# Editing a minibinder against a DsrE family protein

The target is a DsrE family protein from Nitrospirota.

Target sequence: MSRCLKGGAALTSPPLRDRTFSTSPMENQSTEKRPLAIGFLLTTSPEHQNSHTVFRLIEALLAAGHRVSLFLMDDGIYNIVRIDSPNSPSAHLEKLIKAGLAVSLCTQSAEGRGIFEADAVSGIGWLSQHALSRIVAGSDRFMSFGA

Starting binder sequence: MIEFSVPGKIEMEGLTLYVEGNFITVEVTKYVDYSDEFINEFAELIEEDPEELIEEYKKELSQ

Predicted structure:
């Protein structure tokens, strides 16, 4: 994103920060202590270390009270494939879903890899890149993990 | 706010963060078995204000 960042002291009243002349020092400081909406994109397969890093970050962020969304695309699809092992990435993901993680994926990526809902753990939104766009737009922080 | 012509860059053990507004793109540079302490510090970094992340990027550039 190449957008210029500008202070709230601007003269005009832009839409979202146009109230801009909120010199809310408390608002700036208290965003670190308020629940955030945090989005993740993961595009690497489960044998890549990214899955272990991302899932552990999500666990910590959920425990801190944040709302976390994960979108899976490209090789990230393989993270949802059910494997009969309690230590598998998909088993870890199931625990995170039960703890409140919102998981969705690119259906085209999955079907292009021969993966269908019957192959996957439950509780996942089978959607499209439109879901990714909504996560990005609705997140206070957005992280992308790829190769 | 601060205007950038180039995205922010933060280097950590085994990964590089590219920061642009509230977006962080993570590039893995080598495999590292991260400690729980590292993961917790990384989670705290994600919680930080984007302006503070941009300041860290500027500090890295000045070094």
């Amino acid at each position: 994103m190449s957008r210029c960042l500008k202070g709230g002291a601007a003269l005009t009243s832009p839409p979202l920060r146009d109230r801009t002349f909120s010199t809310s020092p408390m608002e700036n400081q208290s965003t670190e202590k308020r629940p955030l909406a945090i989005g993740f994109l993961l595009t690497t397969s489960p044998e890549h270390q990214n899955s272990h890093t991302v899932f552990r970050l999500i666990e910590a962020l959920l425990a801190a009270g944040h709302r976390v969304s994960l979108f899976l695309m490209d090789d990230g699809i393989y993270n949802i494939v059910r494997i009969d092992s309690p230590n598998s990435p998909s088993a870890h993901l199931e625990k995170l879903i039960k703890a409140g993680l919102a998981v969705s994926l690119c259906t085209q990526s999955a079907e292009g890899r021969g993966i269908f809902e019957a192959d996957a753990v439950s509780g996942i939104g089978w959607l499209s890149q439109h879901a990714l766009s909504r996560i990005v737009a609705g997140s206070d922080r957005f992280m992308s993990f790829g190769a | 706010m601060i205007e950038f012509s180039v995205p922010g860059k933060i280097e950590m053990e085994g990964l590089t963060l590219y920061v642009e507004g509230n977006f962080i793109t993570v590039e893995v540079t080598k495999y590292v078995d991260y400690s729980d302490e590292f993961i917790n510090e990384f989670a705290e970094l994600i919680e930080e204000d984007p302006e503070e992340l941009i300041e860290e990027y500027k500090k890295e550039l000045s070094q």

All structures and binding outcomes here are computed predictions, and none comes from an experiment.

## Candidate 1

The predicted effect of Glu11Lys and Tyr34Asp on binding, judged against the starting binder as the reference, is a large reduction. Binder position 11 makes no steady contact either way. In a binder loop, Asp34 keeps tyrosine's backbone hydrogen bond to target Arg56, and adds packing on target His52 and a hydrogen bond to target Thr53. The binder shifts, however, and its Tyr31 leaves target Gln49. Added contacts need not mean a better design.

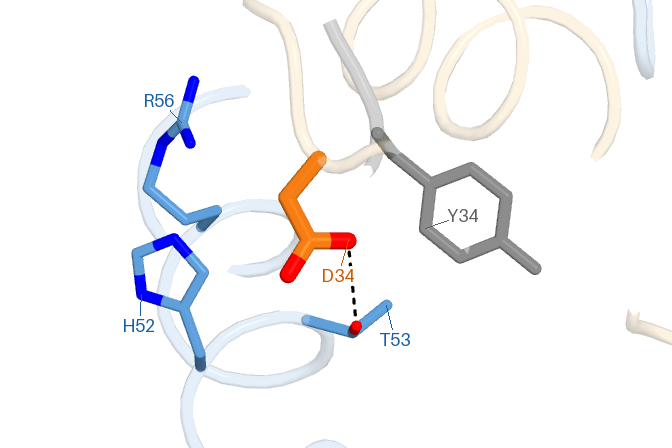
Tyr34Asp beside target His52, Thr53 and Arg56, with the old side chain gray, the new one orange and target residues blue. The close-ups each come from a single predicted structure, whose polar contacts are dashed; the text follows the consensus of the predictions, so the two can differ.

## Candidate 2

Relative to the reference, Val6Thr and Tyr34Asp make the modelled interaction much weaker. Binder position 6 has no steady contact before or after. Asp34 retains the backbone bond to target Arg56 and now hydrogen-bonds to target His52. Suspicion falls on the aspartate, common to both candidates so far, though its contacts do not explain the loss.

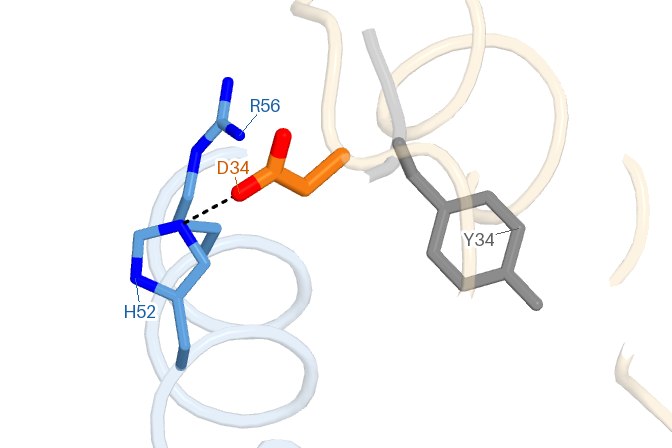
Tyr34Asp with target His52 and Arg56.

## Candidate 3

After Ile24Tyr and Ala43Tyr, the binder is expected to bind far more loosely. In the reference, binder Ile24 pairs its strand backbone with target Phe142 and Ser144 and packs on target Met143, while Ala43, in the first helix, rests against target Leu61. The candidate cannot be placed reliably on the target. Either bulky ring could be crowding a close hydrophobic fit.

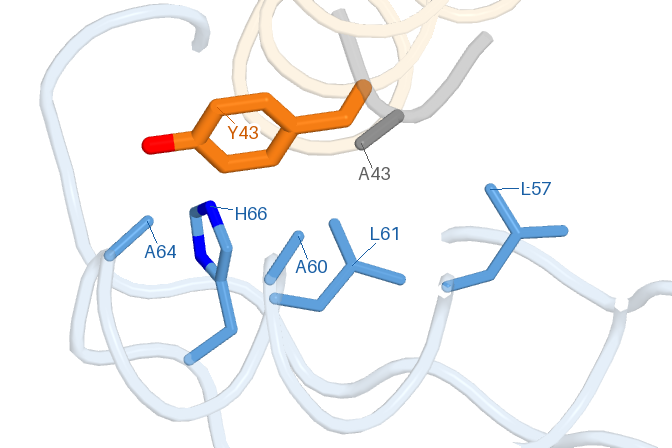
Ala43Tyr laid onto the reference pose, near target Leu57, Ala60, Leu61, Ala64 and His66.

## Candidate 4

Grafting Val26Phe and Tyr31Ser onto the reference greatly loosens its predicted grip. Binder residue 26 keeps its strand pairing with target Ser144, but its side chain moves from target Phe145 to Met143. Ser31 only grazes target Gln49, where tyrosine packed. Binder Asn22 also loses target Ser139 and Asp140, suggesting that the disturbance spreads along the strand.

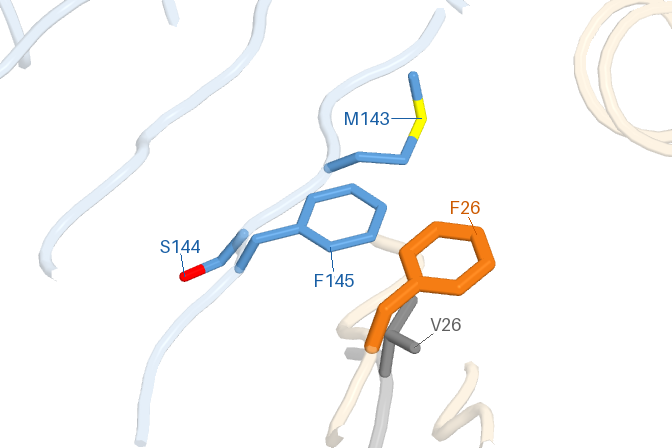
Val26Phe with target Met143, Ser144 and Phe145.

## Candidate 5

With Gly21Ala and Ile39Phe in place, the binder roughly matches the reference in predicted binding. Binder position 21 remains without steady contact. On the first helix, Phe39 keeps isoleucine's packing on target Arg56 and Leu57 and also reaches Thr53. Meanwhile binder Tyr34 loses its bond to target Arg56, and binder Ile46 leaves target Leu61. Gains and losses may cancel, and the reference stays.

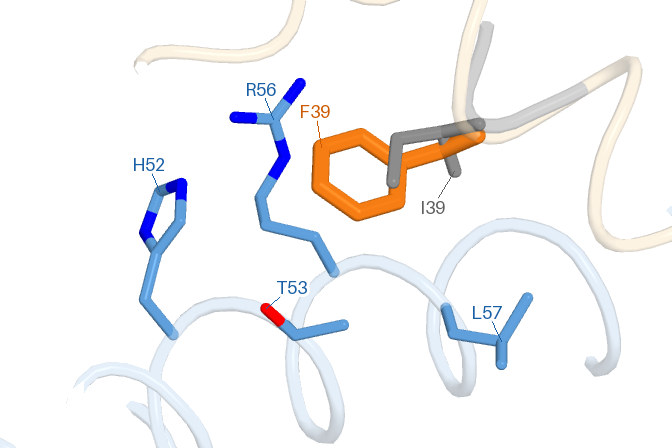
Ile39Phe among target His52, Thr53, Arg56 and Leu57.

## Candidate 6

Provided Met1Trp and Glu47Tyr are present, the binder's predicted hold stays about the same. Neither residue at binder position 1 makes steady contact. Late in the first helix, Tyr47 gives up glutamate's hydrogen bond to target His66 but still packs there and keeps the backbone bond to target Arg141. It also packs on target Lys33 and Leu36 and bonds to the backbone of target Arg34, perhaps compensating. Neither edit is kept.

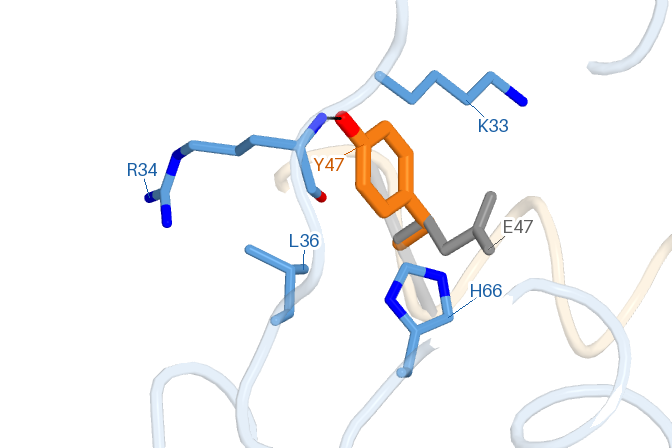
Glu47Tyr with target Lys33, Arg34, Leu36 and His66.

## Candidate 7

The computed effect of Asn22Tyr and Val28Glu on binding is a large reduction. Binder Asn22 uses its small amide to hydrogen-bond to the backbone of target Ser139 and Asp140, whereas tyrosine retains only the backbone pairing with target Phe142. Binder Val28 packs on target His48 and Gln49, which glutamate merely brushes. Both ends of the binder's strand lose contacts, so either edit could be responsible.

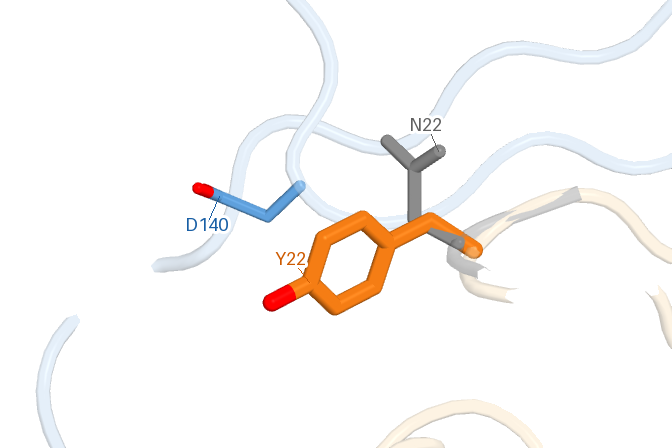
Asn22Tyr beside target Asp140.

## Candidate 8

Relative to the reference, Val32Tyr and Ile39Glu make the predicted interaction much weaker. No trustworthy pose emerges. In the reference, binder Val32 bonds through its backbone to target Gln49, and Ile39 packs on target Arg56 and Leu57. Since phenylalanine is tolerated at 39, a charge against the leucine is a plausible cause, although Tyr32 may contribute.

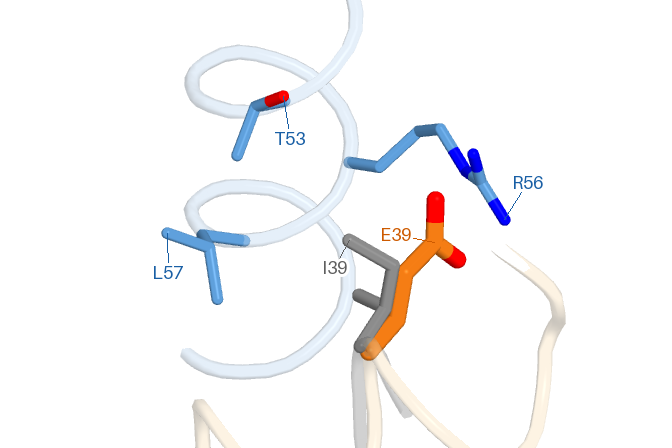
Ile39Glu laid onto the reference pose, near target Thr53, Arg56 and Leu57.

## Candidate 9

After Val26Arg and Glu47Lys, the binder is expected to bind far more loosely. Its placement is too uncertain to read new contacts. Arginine puts a long, charged side chain where valine packs on target Phe145, and lysine brings positive charge near target His66 and Arg141. Either could be costly.

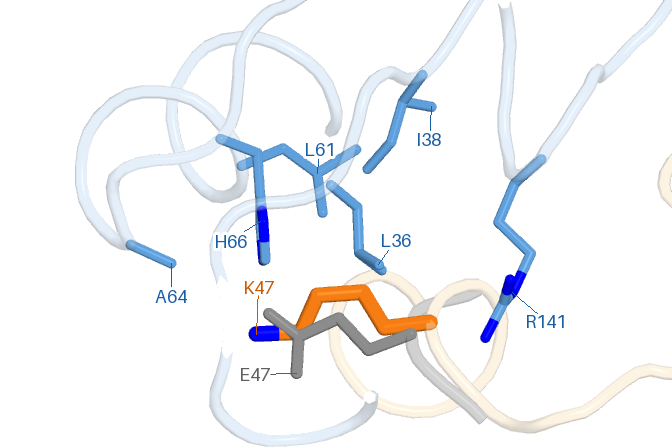
Glu47Lys laid onto the reference pose, near target Leu36, Ile38, Leu61, Ala64, His66 and Arg141.

## Candidate 10

Grafting Val28Ala and Tyr31Asn onto the reference improves its predicted grip. Both smaller side chains still pack on target Gln49, though binder residue 28 lets go of target His48. As the pose shifts, binder Tyr34 gains a backbone hydrogen bond to target His52, while binder Ile46 leaves target Leu61. Less bulk may let the loop settle better. Both edits carry forward into the new reference.

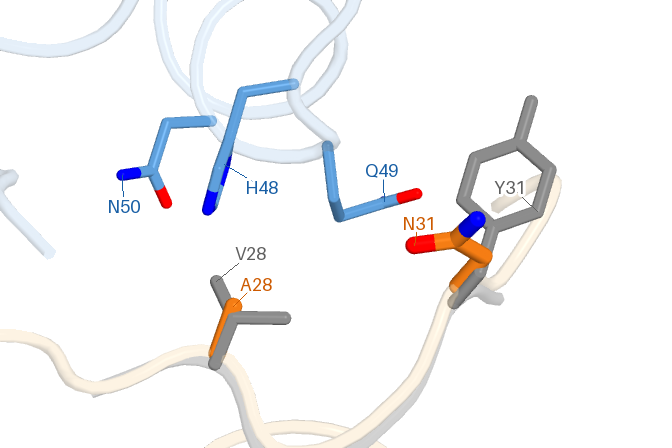
Val28Ala and Tyr31Asn with target His48, Gln49 and Asn50.

## Candidate 11

With Asn31Tyr and Tyr34Asp in place, the binder falls far below the new reference in predicted binding. The restored Tyr31 hardly reaches target Gln49, on which asparagine packed. Asp34 contacts target His52 and keeps the backbone bond to target Arg56, while binder Glu48 loses target Arg17. Removing the ring at 34 may change how the whole loop sits.

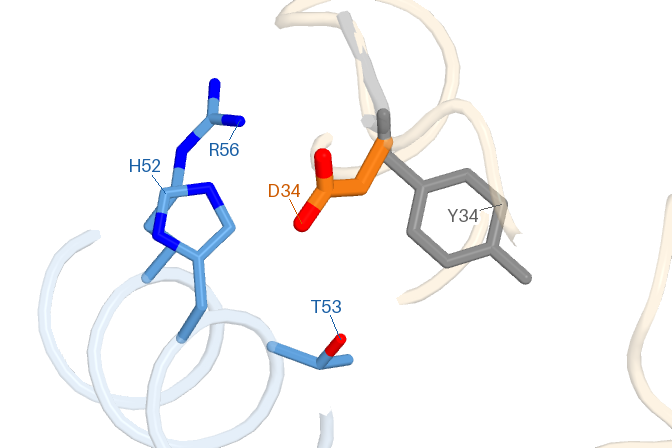
Tyr34Asp with target His52, Thr53 and Arg56.

## Candidate 12

Provided Ala28Gln and Tyr34Asp are present, the binder's modelled hold loosens sharply. Gln28 packs on target His48 and turns alanine's packing on target Gln49 into a hydrogen bond. Asp34 also bonds to that glutamine but loses tyrosine's backbone bond to target His52. Binder Asn31 comes away from target Gln49, so the new bonds may come at the expense of the loop's fit.

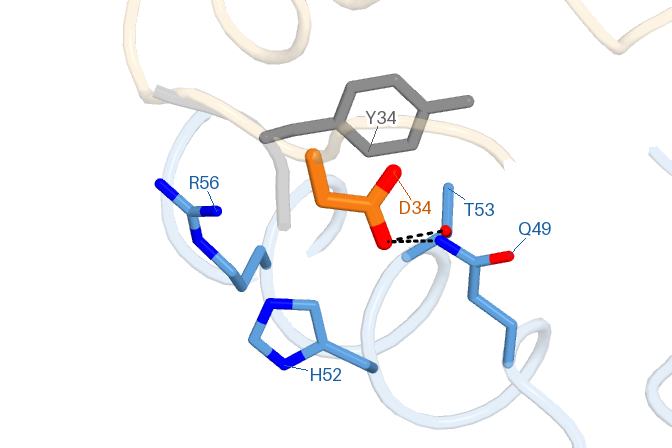
Tyr34Asp with target Gln49, His52, Thr53 and Arg56.

## Candidate 13

The predicted effect of Ala28Gln and Glu51Ala on binding is about neutral. With binder Tyr34 retained, Gln28 reaches beyond target Gln49 to pack on Asn50 and Thr53, hydrogen-bonding to the latter. Position 51, in the binder's second helix, has no steady contact, but nearby Glu48 and Pro50 lose target Arg141. That may offset the glutamine's gains, and the reference stays.

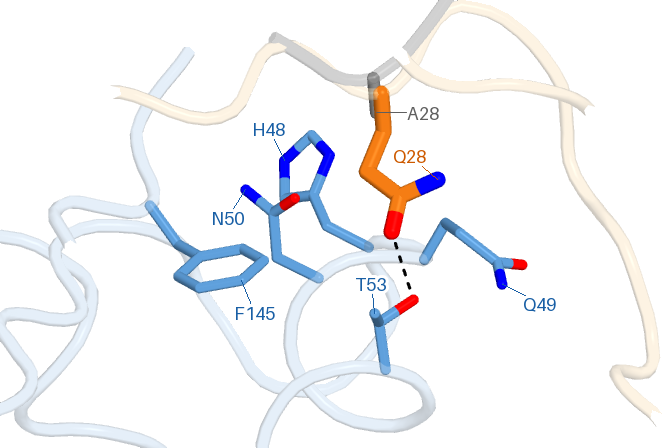
Ala28Gln with target His48, Gln49, Asn50, Thr53 and Phe145.

## Candidate 14

Relative to the reference, Glu13Pro and Asn31Tyr make the computed interaction weaker. Binder position 13 has no steady contact in either form. Tyr31 packs on target Gln49 as asparagine does, but binder Tyr34 loses its bond to target His52, and binder Glu48 leaves target Arg17. This fits a preference for asparagine at 31, although proline could also alter the binder's shape.

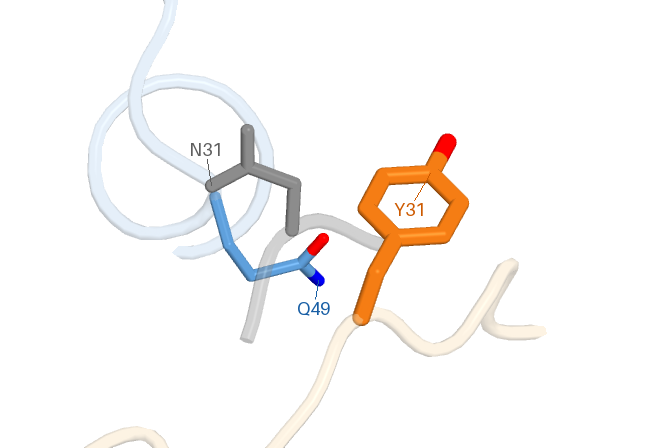
Asn31Tyr beside target Gln49.

## Candidate 15

After Ile46Lys and Leu53Ile, the binder is expected to bind far more loosely. The prediction settles on no reliable pose. In the reference, Ile46 on the binder's first helix sits among target Ile38, Leu57, Arg141 and Met143, and binder Leu53 touches target Leu16. Placing lysine in a largely hydrophobic site beside an arginine seems a likelier cause than the conservative edit at 53.

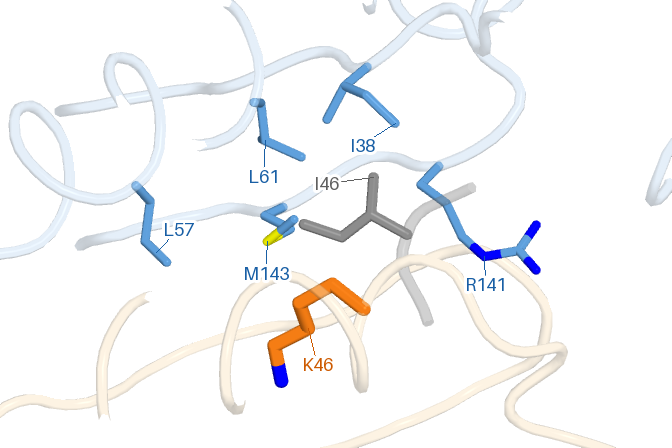
Ile46Lys laid onto the reference pose, among target Ile38, Leu57, Leu61, Arg141 and Met143.

## Candidate 16

Grafting Pro7Asp and Ala28Gln onto the reference improves its predicted grip. Binder loop position 7 makes no steady contact before or after. Gln28 again extends alanine's packing to target Asn50 and Thr53, with a hydrogen bond to Thr53. Binder Asp49 gains target Arg141, while binder Asn22 loses target Asp140 and binder Ile39 leaves target Leu57. Because the same glutamine brings no net gain in candidate 13, it cannot take sole credit. Both edits join the reference.

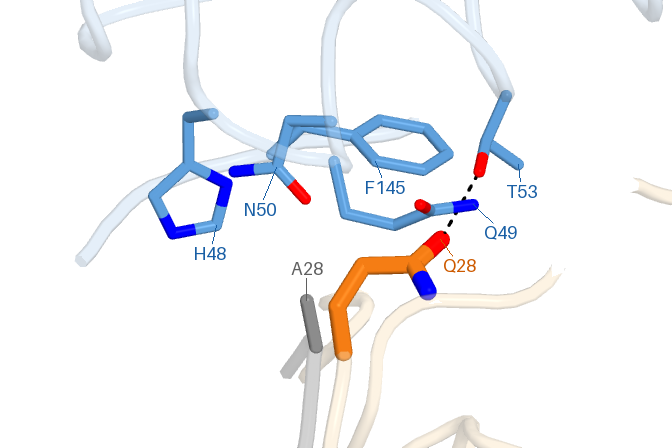
Ala28Gln with target His48, Gln49, Asn50, Thr53 and Phe145.

## Candidate 17

With Asn31Tyr and Tyr34Asp in place, the binder greatly underperforms the reference in predicted binding. Tyr31 still packs on target Gln49. Asp34 keeps the backbone bond to target Arg56 but loses tyrosine's contacts with target His52 and Thr53. Binder Gln28 also loses its packing on target Gln49 and Asn50 and its bond to Thr53, suggesting that these neighboring positions depend on one another.

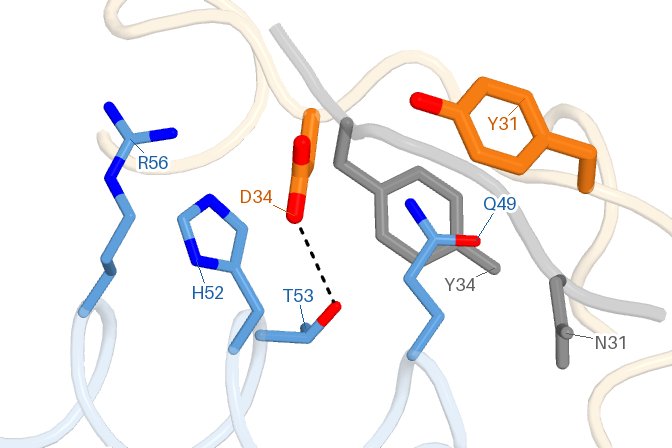
Tyr34Asp and Asn31Tyr with target Gln49, His52, Thr53 and Arg56.

## What the predictions favor

The best design is candidate 16, which differs from the start by Pro7Asp, Val28Gln and Tyr31Asn. It has a confidently modelled interface and is predicted to bind better than the starting binder.

Final binder sequence: MIEFSVDGKIEMEGLTLYVEGNFITVEQTKNVDYSDEFINEFAELIEEDPEELIEEYKKELSQ

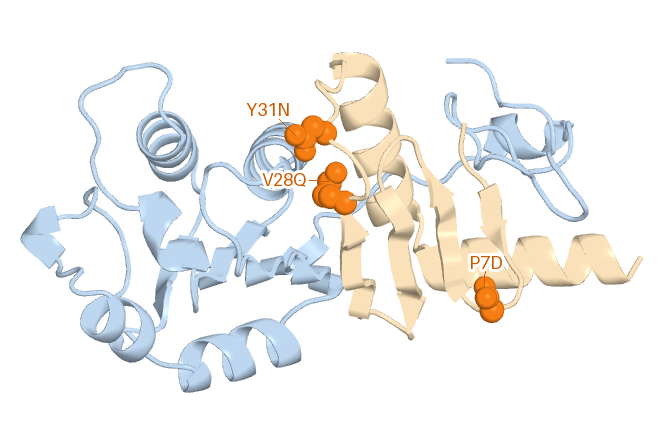
The final complex, with the target pale blue, the binder pale orange and side chains that differ from the start as orange spheres.

The predictions favor a binder strand that pairs with target Phe142 and Ser144. Binder Asn22 supplies a small hydrogen-bonding side chain, while Phe23, Ile24 and Val26 provide hydrophobic packing against target Val136, Phe142, Met143 and Phe145. Candidates with larger side chains at 22, 24 or 26 all fare poorly.

The binder's first helix does best with hydrophobic residues at 39, 42, 43 and 46, facing target Arg56, Leu57, Leu61 and Met143, and with its small Ala43 preserved. Binder Asp36 forms a salt bridge with target Arg56, and either glutamate or tyrosine suits position 47 beside target His66.

Around target Gln49 to Thr53, the favored combination is neutral, polar Gln28 and Asn31 with aromatic Tyr34. Every edit is tested with a partner, so individual effects remain inferences. The most consistent warning is against aspartate at binder position 34, followed by charge at 26, 28, 39 or 46 and lysine at 47.